# A nanobody against the SR1P peptide

One glutamate on a strand of the target lay against a tyrosine, a phenylalanine and a tryptophan of the starting nanobody. That target was the GapA-binding peptide SR1P, from a Bacillus species.

The target sequence: MKEDDGAQEHAEIISFGAASRWMKIPQADRDMLLNNVFCGHCGDVVTIVDYTIEPDKFGIVLQGKCKNCGHEVARLVEMES

The starting nanobody: QVQLQESGGGLVQPGGSLRLSCAASGSSSGFYREGWYRQDPGKGRELVALIRRGDTTKYAGSVKGRFTISRDNAKNTVYLEMSSLKPEDTAVYYCNAQILISGGNIQFFWGQGTQVTVSS

Folding the sequences together gives this model.
């Protein structure tokens, strides 16, 4: 983890409930998800950066930017209940 | 394939209003999310508004209360109604559509952009 207070603060500001659900996922699994986000510009799976955590009907959505090219990327993390 | 066409941009005075439109063609079904982003030269794109099928909307804090996103399903068109425009709203506005693909990943489609300039 090399992020300062900004990244964690951004997640809490955007959606406190969705951020709480995300933090209940074990850190190893969160890291895998962050590194497995599709970027249509690169045509490949990339690392998401500068992301927010948003509520969704099916779970949460990671919304941010491709580490390699800076284009918008997102991934739905499906969750029960 | 999916093609997005923006319209409605232009020059407007501070305090004025504009309505942006985005007509989608190609794939006729099932966008996961649709919306608008904006970009100043030399900067990254910033979310303005998103709408999901079934009515959930999201706005950037800087436009909340002034902008309204809506969708006409019959015309496959998304609108951004902008009011109380400020010079800070000057940007190229991009229509965005998103499709869920396997594994929960999301594919983004973009229009070519429409310029909005707020100046006296």
């Amino acid at each position: 983890m090399k992020e300062d207070d900004g990244a964690q603060e951004h997640a809490e500001i955007i959606s406190f409930g969705a951020a709480s659900r995300w933090m209940k996922i074990p850190q190893a699994d969160r890291d895998m998800l962050l590194n497995n986000v599709f970027c249509g510009h690169c045509g490949d799976v990339v690392t998401i950066v500068d992301y927010t955590i948003e509520p969704d009907k099916f779970g949460i959505v990671l919304q941010g930017k491709c580490k390699n090219c800076g284009h918008e990327v997102a991934r739905l993390v499906e969750m029960e209940s | 394939q999916v093609q997005l066409q923006e319209s409605g941009g232009g020059l407007v005075q501070p305090g004025g209003s504009l309505r942006l439109s985005c007509a989608a063609s190609g794939s006729s079904s099932g966008f996961y999310r649709e919306g608008w982003y904006r970009q100043d030269p030399g900067k990254g794109r910033e979310l303005v508004a998103l709408i999901r099928r079934g009515d959930t909307t999201k706005y950037a804090g800087s436009v909340k209360g002034r902008f309204t996103i809506s969708r006409d399903n019959a015309k496959n068109t998304v609108y951004l109604e902008m009011s109380s425009l400020k010079p800070e709203d000057t940007a190229v506005y991009y229509c965005n559509a998103q499709i869920l693909i396997s594994g929960g990943n999301i594919q983004f489609f973009w229009g070519q952009g429409t310029q909005v300039t707020v100046s006296s």

Every structure and outcome here was predicted, with no measured affinities behind them. Numbering ran sequentially along each chain, without an antibody scheme. Mutated residues always belonged to the nanobody, and each mutant was compared with its parent, the best design up to then.

## CDR3 along the target strand

We begin with tyrosine in place of Phe108, which rested on the target's Glu72, Val73 and Ala74. Predicted affinity fell sharply. No reliable pose emerged, perhaps because the added hydroxyl had no room or partner there.

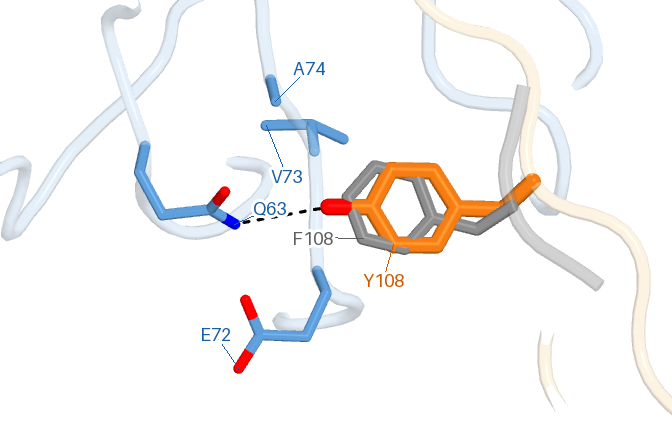
Tyrosine (orange) in place of Phe108 (gray), with the target's Gln63, Glu72, Val73 and Ala74 in blue. Each close-up shows one of several predicted models, with close polar atoms joined by dashes; the text counts only contacts that most of the models share.

Next came glutamate in place of Gly104, whose backbone was hydrogen-bonded to that of the target's Leu76. The result was a large predicted loss. The complex could not be modelled with confidence; such a close backbone approach may leave little space for a side chain.

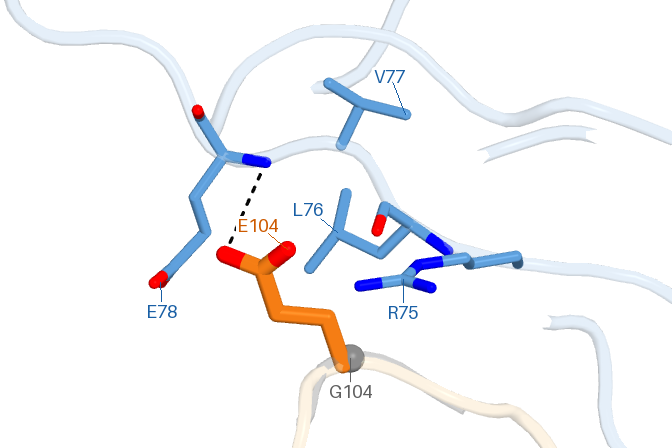
Glutamate in place of Gly104, with the target's Arg75, Leu76, Val77 and Glu78.

Leucine in place of Phe108 put an aliphatic group where the ring had met the target's Glu72, Val73 and Ala74. This mutant was predicted to bind more weakly. Leucine kept those contacts, but the nanobody's Tyr32 stopped packing against the target's Asp56. The branched shape may have fitted less well.

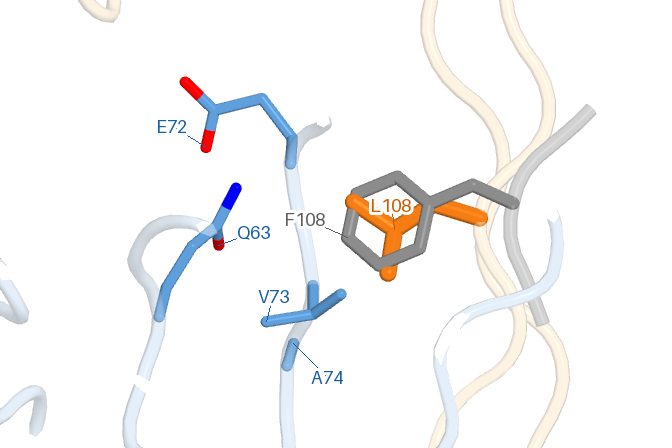
Leucine in place of Phe108, with the target's Gln63, Glu72, Val73 and Ala74.

## The Glu54 salt bridges and neighboring CDR3 contacts

One mutant combined valine in place of Lys58, which formed a salt bridge with the target's Glu54, and methionine in place of Leu100, which touched the target's Leu76. The pair was computed to be strongly unfavorable, and its pose was uncertain. Losing the salt bridge was a plausible cause, though neither mutation was tested alone.

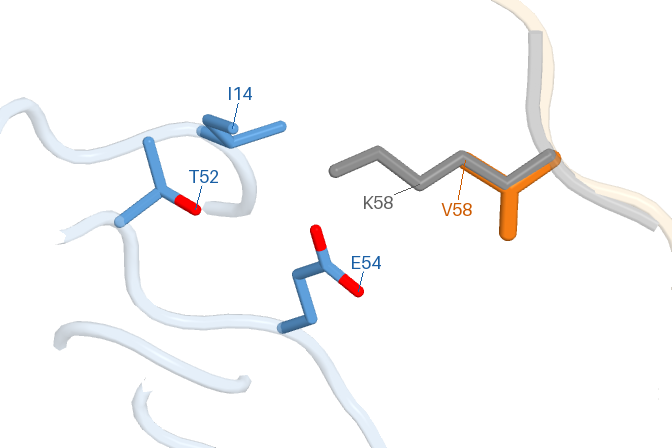
Valine in place of Lys58, with the target's Ile14, Thr52 and Glu54.

Then came proline in place of Phe108, over the target's Glu72, Val73 and Ala74. Predicted affinity dropped steeply, leaving no dependable pose. Proline has a short reach and constrains the backbone, and either could have disturbed this end of CDR3.

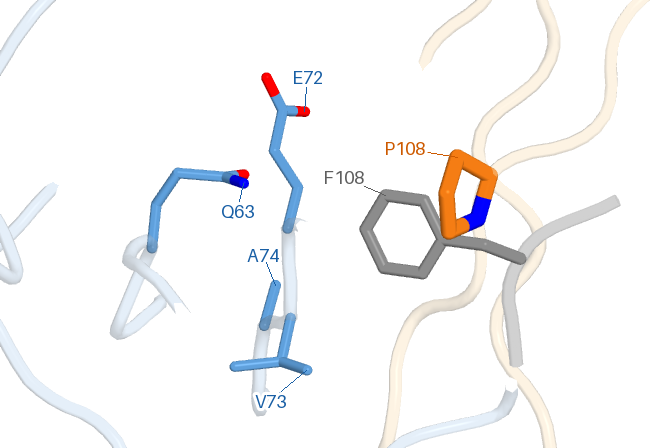
Proline in place of Phe108, with the target's Gln63, Glu72, Val73 and Ala74.

Proline in place of Leu100 altered a residue that leaned on the target's Leu76. Predicted affinity hardly moved, and the parent was retained. Proline made no lasting contact, but the nanobody's Tyr32 and Ile106 now reached Leu76, with Ile106 leaving the target's Arg75. These neighbors apparently compensated.

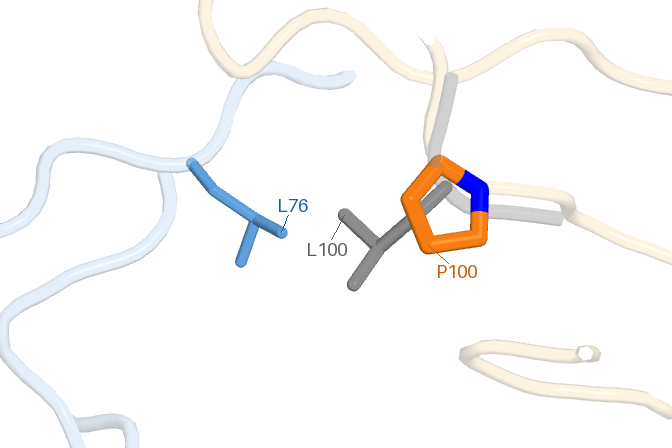
Proline in place of Leu100, with the target's Leu76.

Glutamate in place of Lys58, the partner of the target's Glu54, came together with arginine in place of Gln98, which had no persistent target contact. This was expected to reduce affinity greatly. No pose could be trusted. Repulsion between the two glutamates seemed likely, but the arginine may also have contributed.

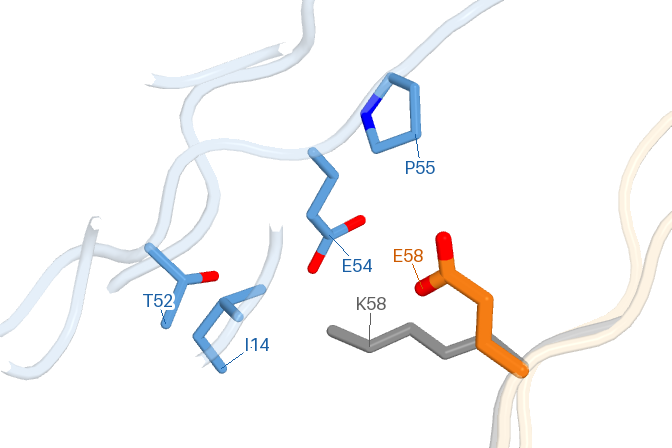
Glutamate in place of Lys58, overlaid on the parent's pose, with the target's Ile14, Thr52, Glu54 and Pro55.

## CDR1 and the middle of CDR3

Now consider tryptophan in place of Arg33, which formed a salt bridge with the target's Glu54 and a hydrogen bond with its Gln63. The mutant was predicted to bind far more weakly, with no convincing pose. A bulky, neutral ring probably could not reproduce those polar contacts.

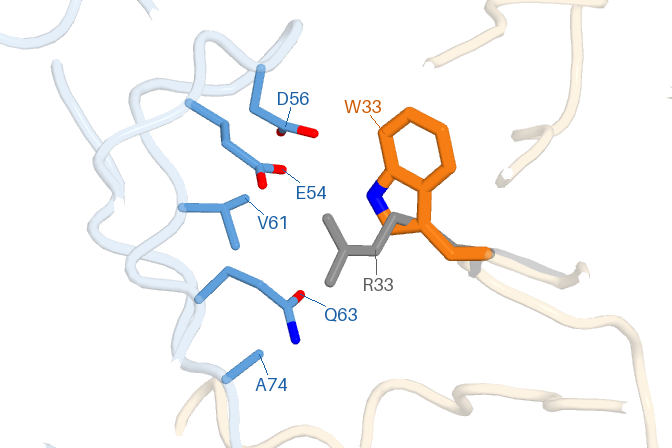
Tryptophan in place of Arg33, overlaid on the parent's pose, with the target's Glu54, Asp56, Val61, Gln63 and Ala74.

Leucine in place of Arg33, facing the target's Glu54 and Gln63, was paired with isoleucine in place of Leu100, on the target's Leu76. A large predicted loss followed, and the binding mode was unresolved. Since position 100 had tolerated proline, suspicion fell mainly on losing the arginine.

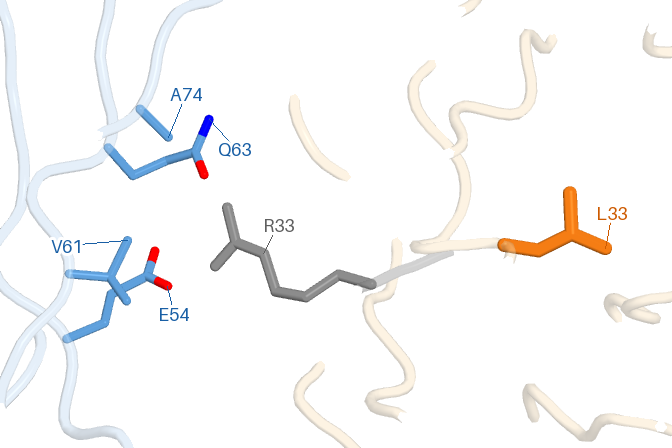
Leucine in place of Arg33, overlaid on the parent's pose, with the target's Glu54, Val61, Gln63 and Ala74.

Isoleucine in place of Gly104 added a hydrophobic side chain at the backbone link to the target's Leu76. It was computed to be highly unfavorable and gave no settled complex. With glutamate faring similarly, bulk or backbone geometry seemed a better explanation than charge.

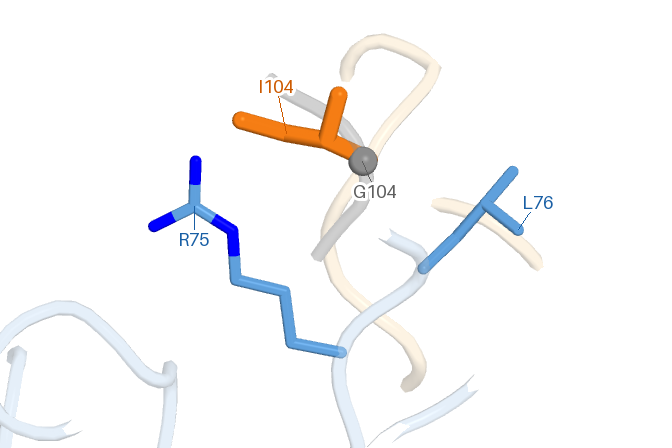
Isoleucine in place of Gly104, with the target's Arg75 and Leu76.

The next mutant had proline in place of Tyr32, which both lay against the target's Asp56 and hydrogen-bonded to it. Predicted affinity fell a long way, and the pose became unreliable. Proline lacks the ring and hydroxyl of tyrosine, and may also have distorted CDR1.

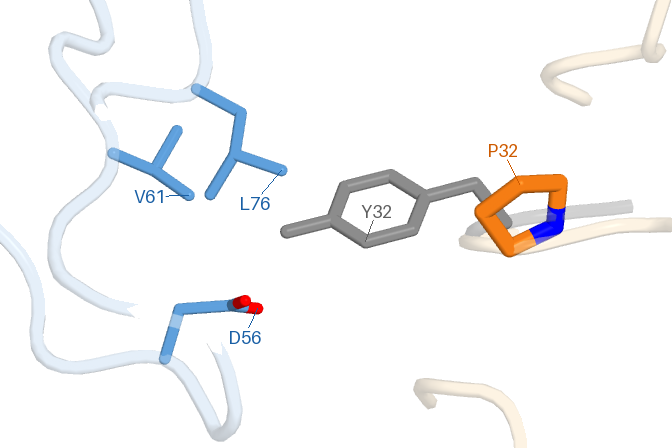
Proline in place of Tyr32, overlaid on the parent's pose, with the target's Asp56, Val61 and Leu76.

Glutamate in place of Ile106 changed a residue that covered the target's Ala74 and Arg75 and shared a backbone hydrogen bond with Ala74. The mutation was expected to reduce affinity severely. No credible pose remained. Despite the nearby arginine, this spot seemed to need nonpolar packing more than an opposite charge.

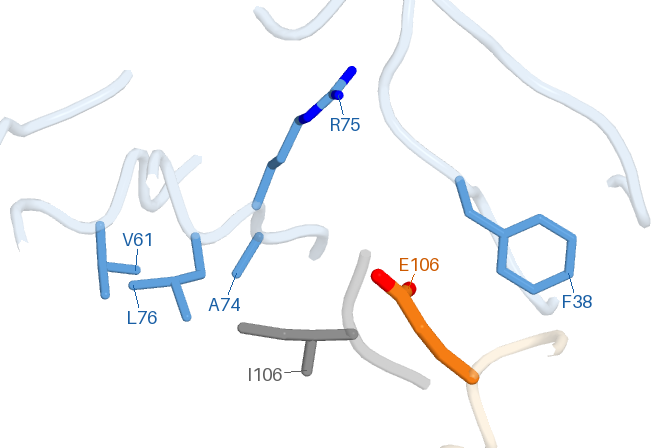
Glutamate in place of Ile106, overlaid on the parent's pose, with the target's Phe38, Val61, Ala74, Arg75 and Leu76.

Next door came valine in place of Asn105, which touched the target's Val37 and Phe38 and hydrogen-bonded to the Phe38 backbone. Predicted affinity was essentially unchanged, so the parent stayed. Valine kept only the packing on Phe38, while the nanobody's Ile101 left that ring and Ile106 lost its backbone bond to the target's Ala74. The contacts did not explain why this cost so little.

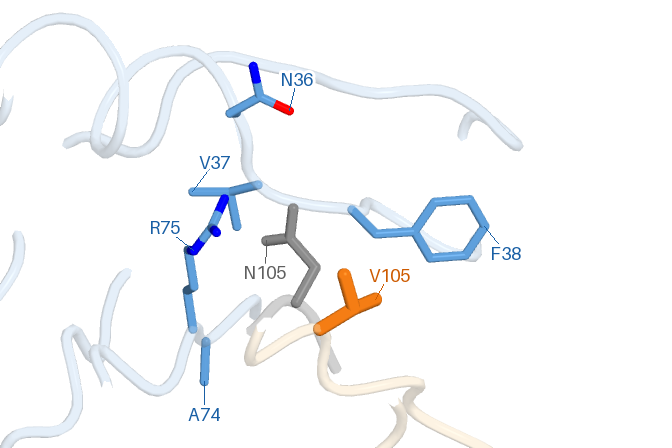
Valine in place of Asn105, with the target's Asn36, Val37, Phe38, Ala74 and Arg75.

## The Asp56 loop and the Glu72 patch

In CDR2, glutamine in place of Arg52 was combined with aspartate in place of Arg53. Arg52 had packed against the target's Asp56, formed a salt bridge with it and hydrogen-bonded to the target's Pro55 backbone; Arg53 had no stable contact. Predicted affinity rose, and this mutant became the parent. Gln52 hydrogen-bonded to Asp56, and Asp53 formed a salt bridge with the target's Lys57. Shedding positive charge near that lysine may have helped, though this comparison could not divide the credit.

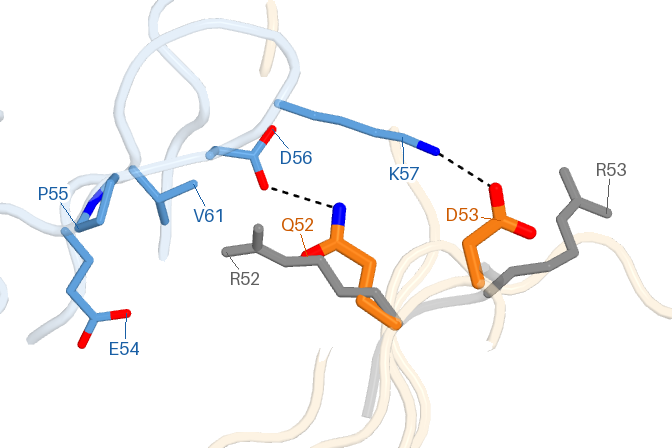
Glutamine in place of Arg52 and aspartate in place of Arg53, with the target's Glu54, Pro55, Asp56, Lys57 and Val61.

On that background came methionine in place of Phe108, against the target's Glu72, Val73 and Ala74. The mutant was predicted to bind more tightly and took over as parent. Its contact partners were the same, so they alone did not explain the gain. A flexible, unbranched chain may have settled in better than phenylalanine, tyrosine, leucine or proline, although the last three were tried on the earlier parent.

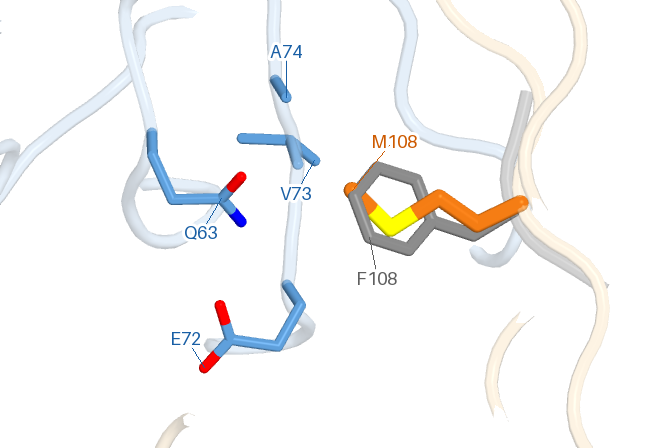
Methionine in place of Phe108, with the target's Gln63, Glu72, Val73 and Ala74.

Arginine in place of Gln52, the hydrogen-bond partner of the target's Asp56, restored the original residue while keeping Asp53. That brought a predicted loss, and Gln52 stayed. The salt bridge to Asp56 returned, but the nanobody's Asn105 lost touch with the target's Val37. Glutamine was thus favored in its own right here, perhaps because the longer arginine shifted the fit elsewhere.

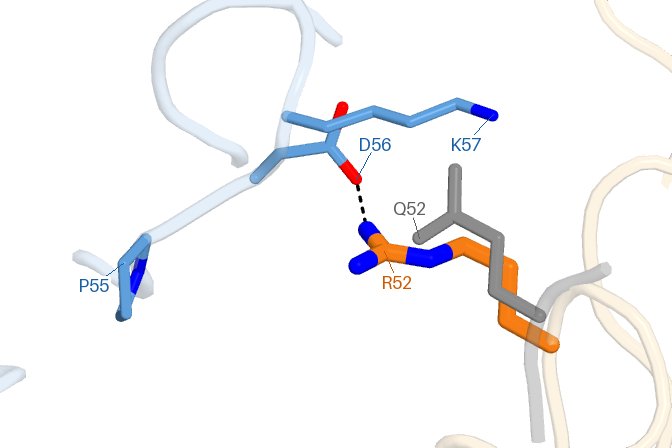
Arginine in place of Gln52, with the target's Pro55, Asp56 and Lys57.

## Tyr32 and the CDR3 backbone

Leucine in place of Tyr32 was joined by serine in place of Gly104. The tyrosine now touched the target's Phe58 as well as Asp56, and the glycine still bonded to the target's Leu76 backbone. Predicted affinity fell heavily, with no trustworthy pose. Either the missing aromatic contacts or the added side chain could have been responsible.

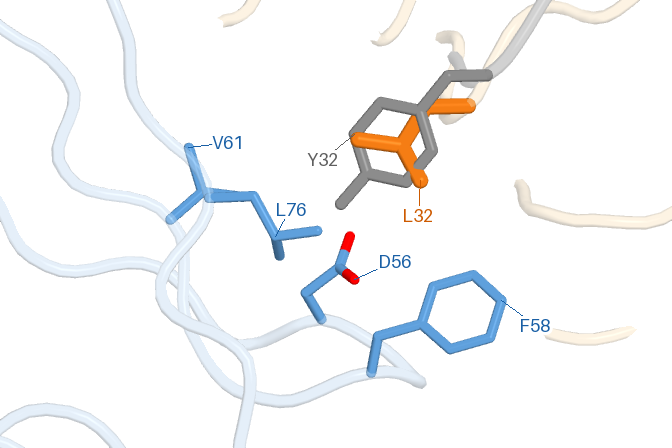
Leucine in place of Tyr32, with the target's Asp56, Phe58, Val61 and Leu76.

Another pair, proline in place of Tyr32 and methionine in place of Gly104, changed the same contacts with the target's Asp56, Phe58 and Leu76. It was computed to be very unfavorable, and the complex was poorly defined. That agreed with the earlier single mutants at both positions, without isolating methionine's effect.

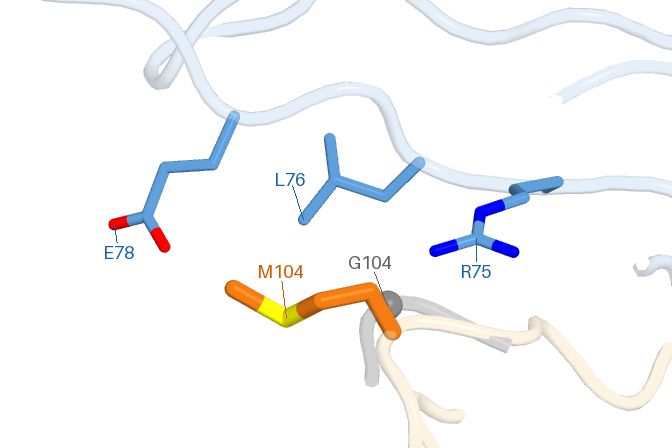
Methionine in place of Gly104, with the target's Arg75, Leu76 and Glu78.

Isoleucine in place of Gly103, whose backbone bonded to the target's Arg75, came with valine in place of Ile106, which lay on the target's Ala74 and Arg75. The mutant was predicted to bind much more weakly. Ile103 kept the backbone bond, but Val106 reached only Ala74, and the nanobody's Gln52 lost its hydrogen bond to the target's Asp56. Reduced packing, a stiffer loop or both may have been the cause.

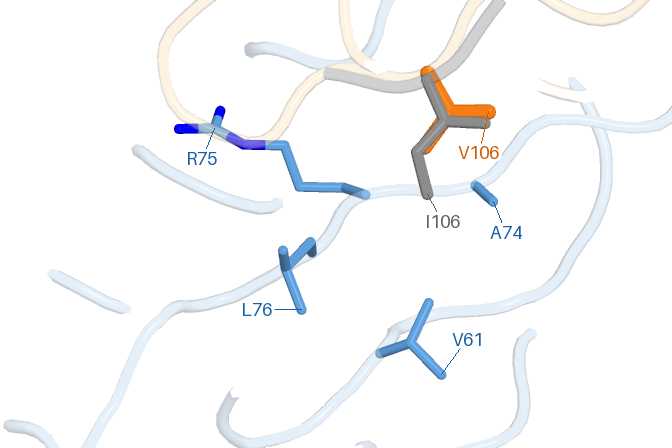
Valine in place of Ile106, with the target's Val61, Ala74, Arg75 and Leu76.

## The whole interface

The best design carried glutamine in place of Arg52, aspartate in place of Arg53 and methionine in place of Phe108. It was predicted to bind far more tightly than the starting nanobody, with moderate confidence in the modelled interface.

Its sequence: QVQLQESGGGLVQPGGSLRLSCAASGSSSGFYREGWYRQDPGKGRELVALIQDGDTTKYAGSVKGRFTISRDNAKNTVYLEMSSLKPEDTAVYYCNAQILISGGNIQMFWGQGTQVTVSS

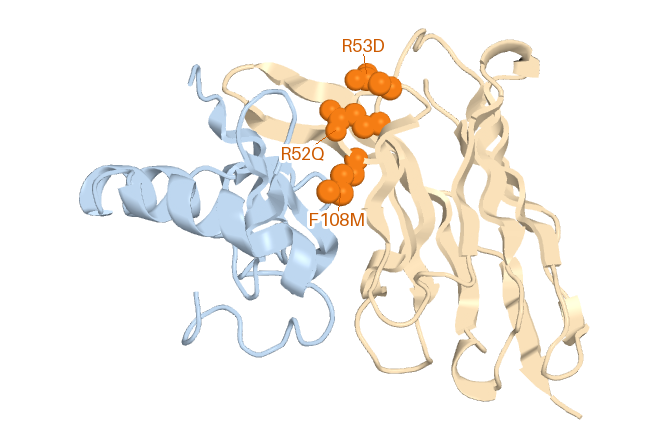
The final complex, with the target pale blue, the nanobody pale orange and the side chains that differ from the start as orange spheres.

So what did this target want? Along its strand from Glu72 to Leu76, the predictions favored a close backbone approach and nonpolar packing from the nanobody: glycine at 104, isoleucine at 106 and flexible methionine at 108, flanked by framework Tyr37 and Trp110. Gly103 also seemed worth keeping, though it was never changed alone. Positions 100 and 105 each tolerated a substitution.

On the polar side, the predictions favored nanobody Tyr32 against the target's Asp56 and Phe58, neutral Gln52 bonding to Asp56, and Arg33 reaching the target's Gln63. The nanobody's Lys58 and Asp53 supplied opposite charges to the target's Glu54 and Lys57, although neither was tested in isolation.

The predictions argued against side chains at 104, glutamate at 106, tyrosine, leucine or proline at 108, proline at 32 and hydrophobic replacements for Arg33. They also discouraged arginine at 52, where even a salt bridge came with lower predicted affinity.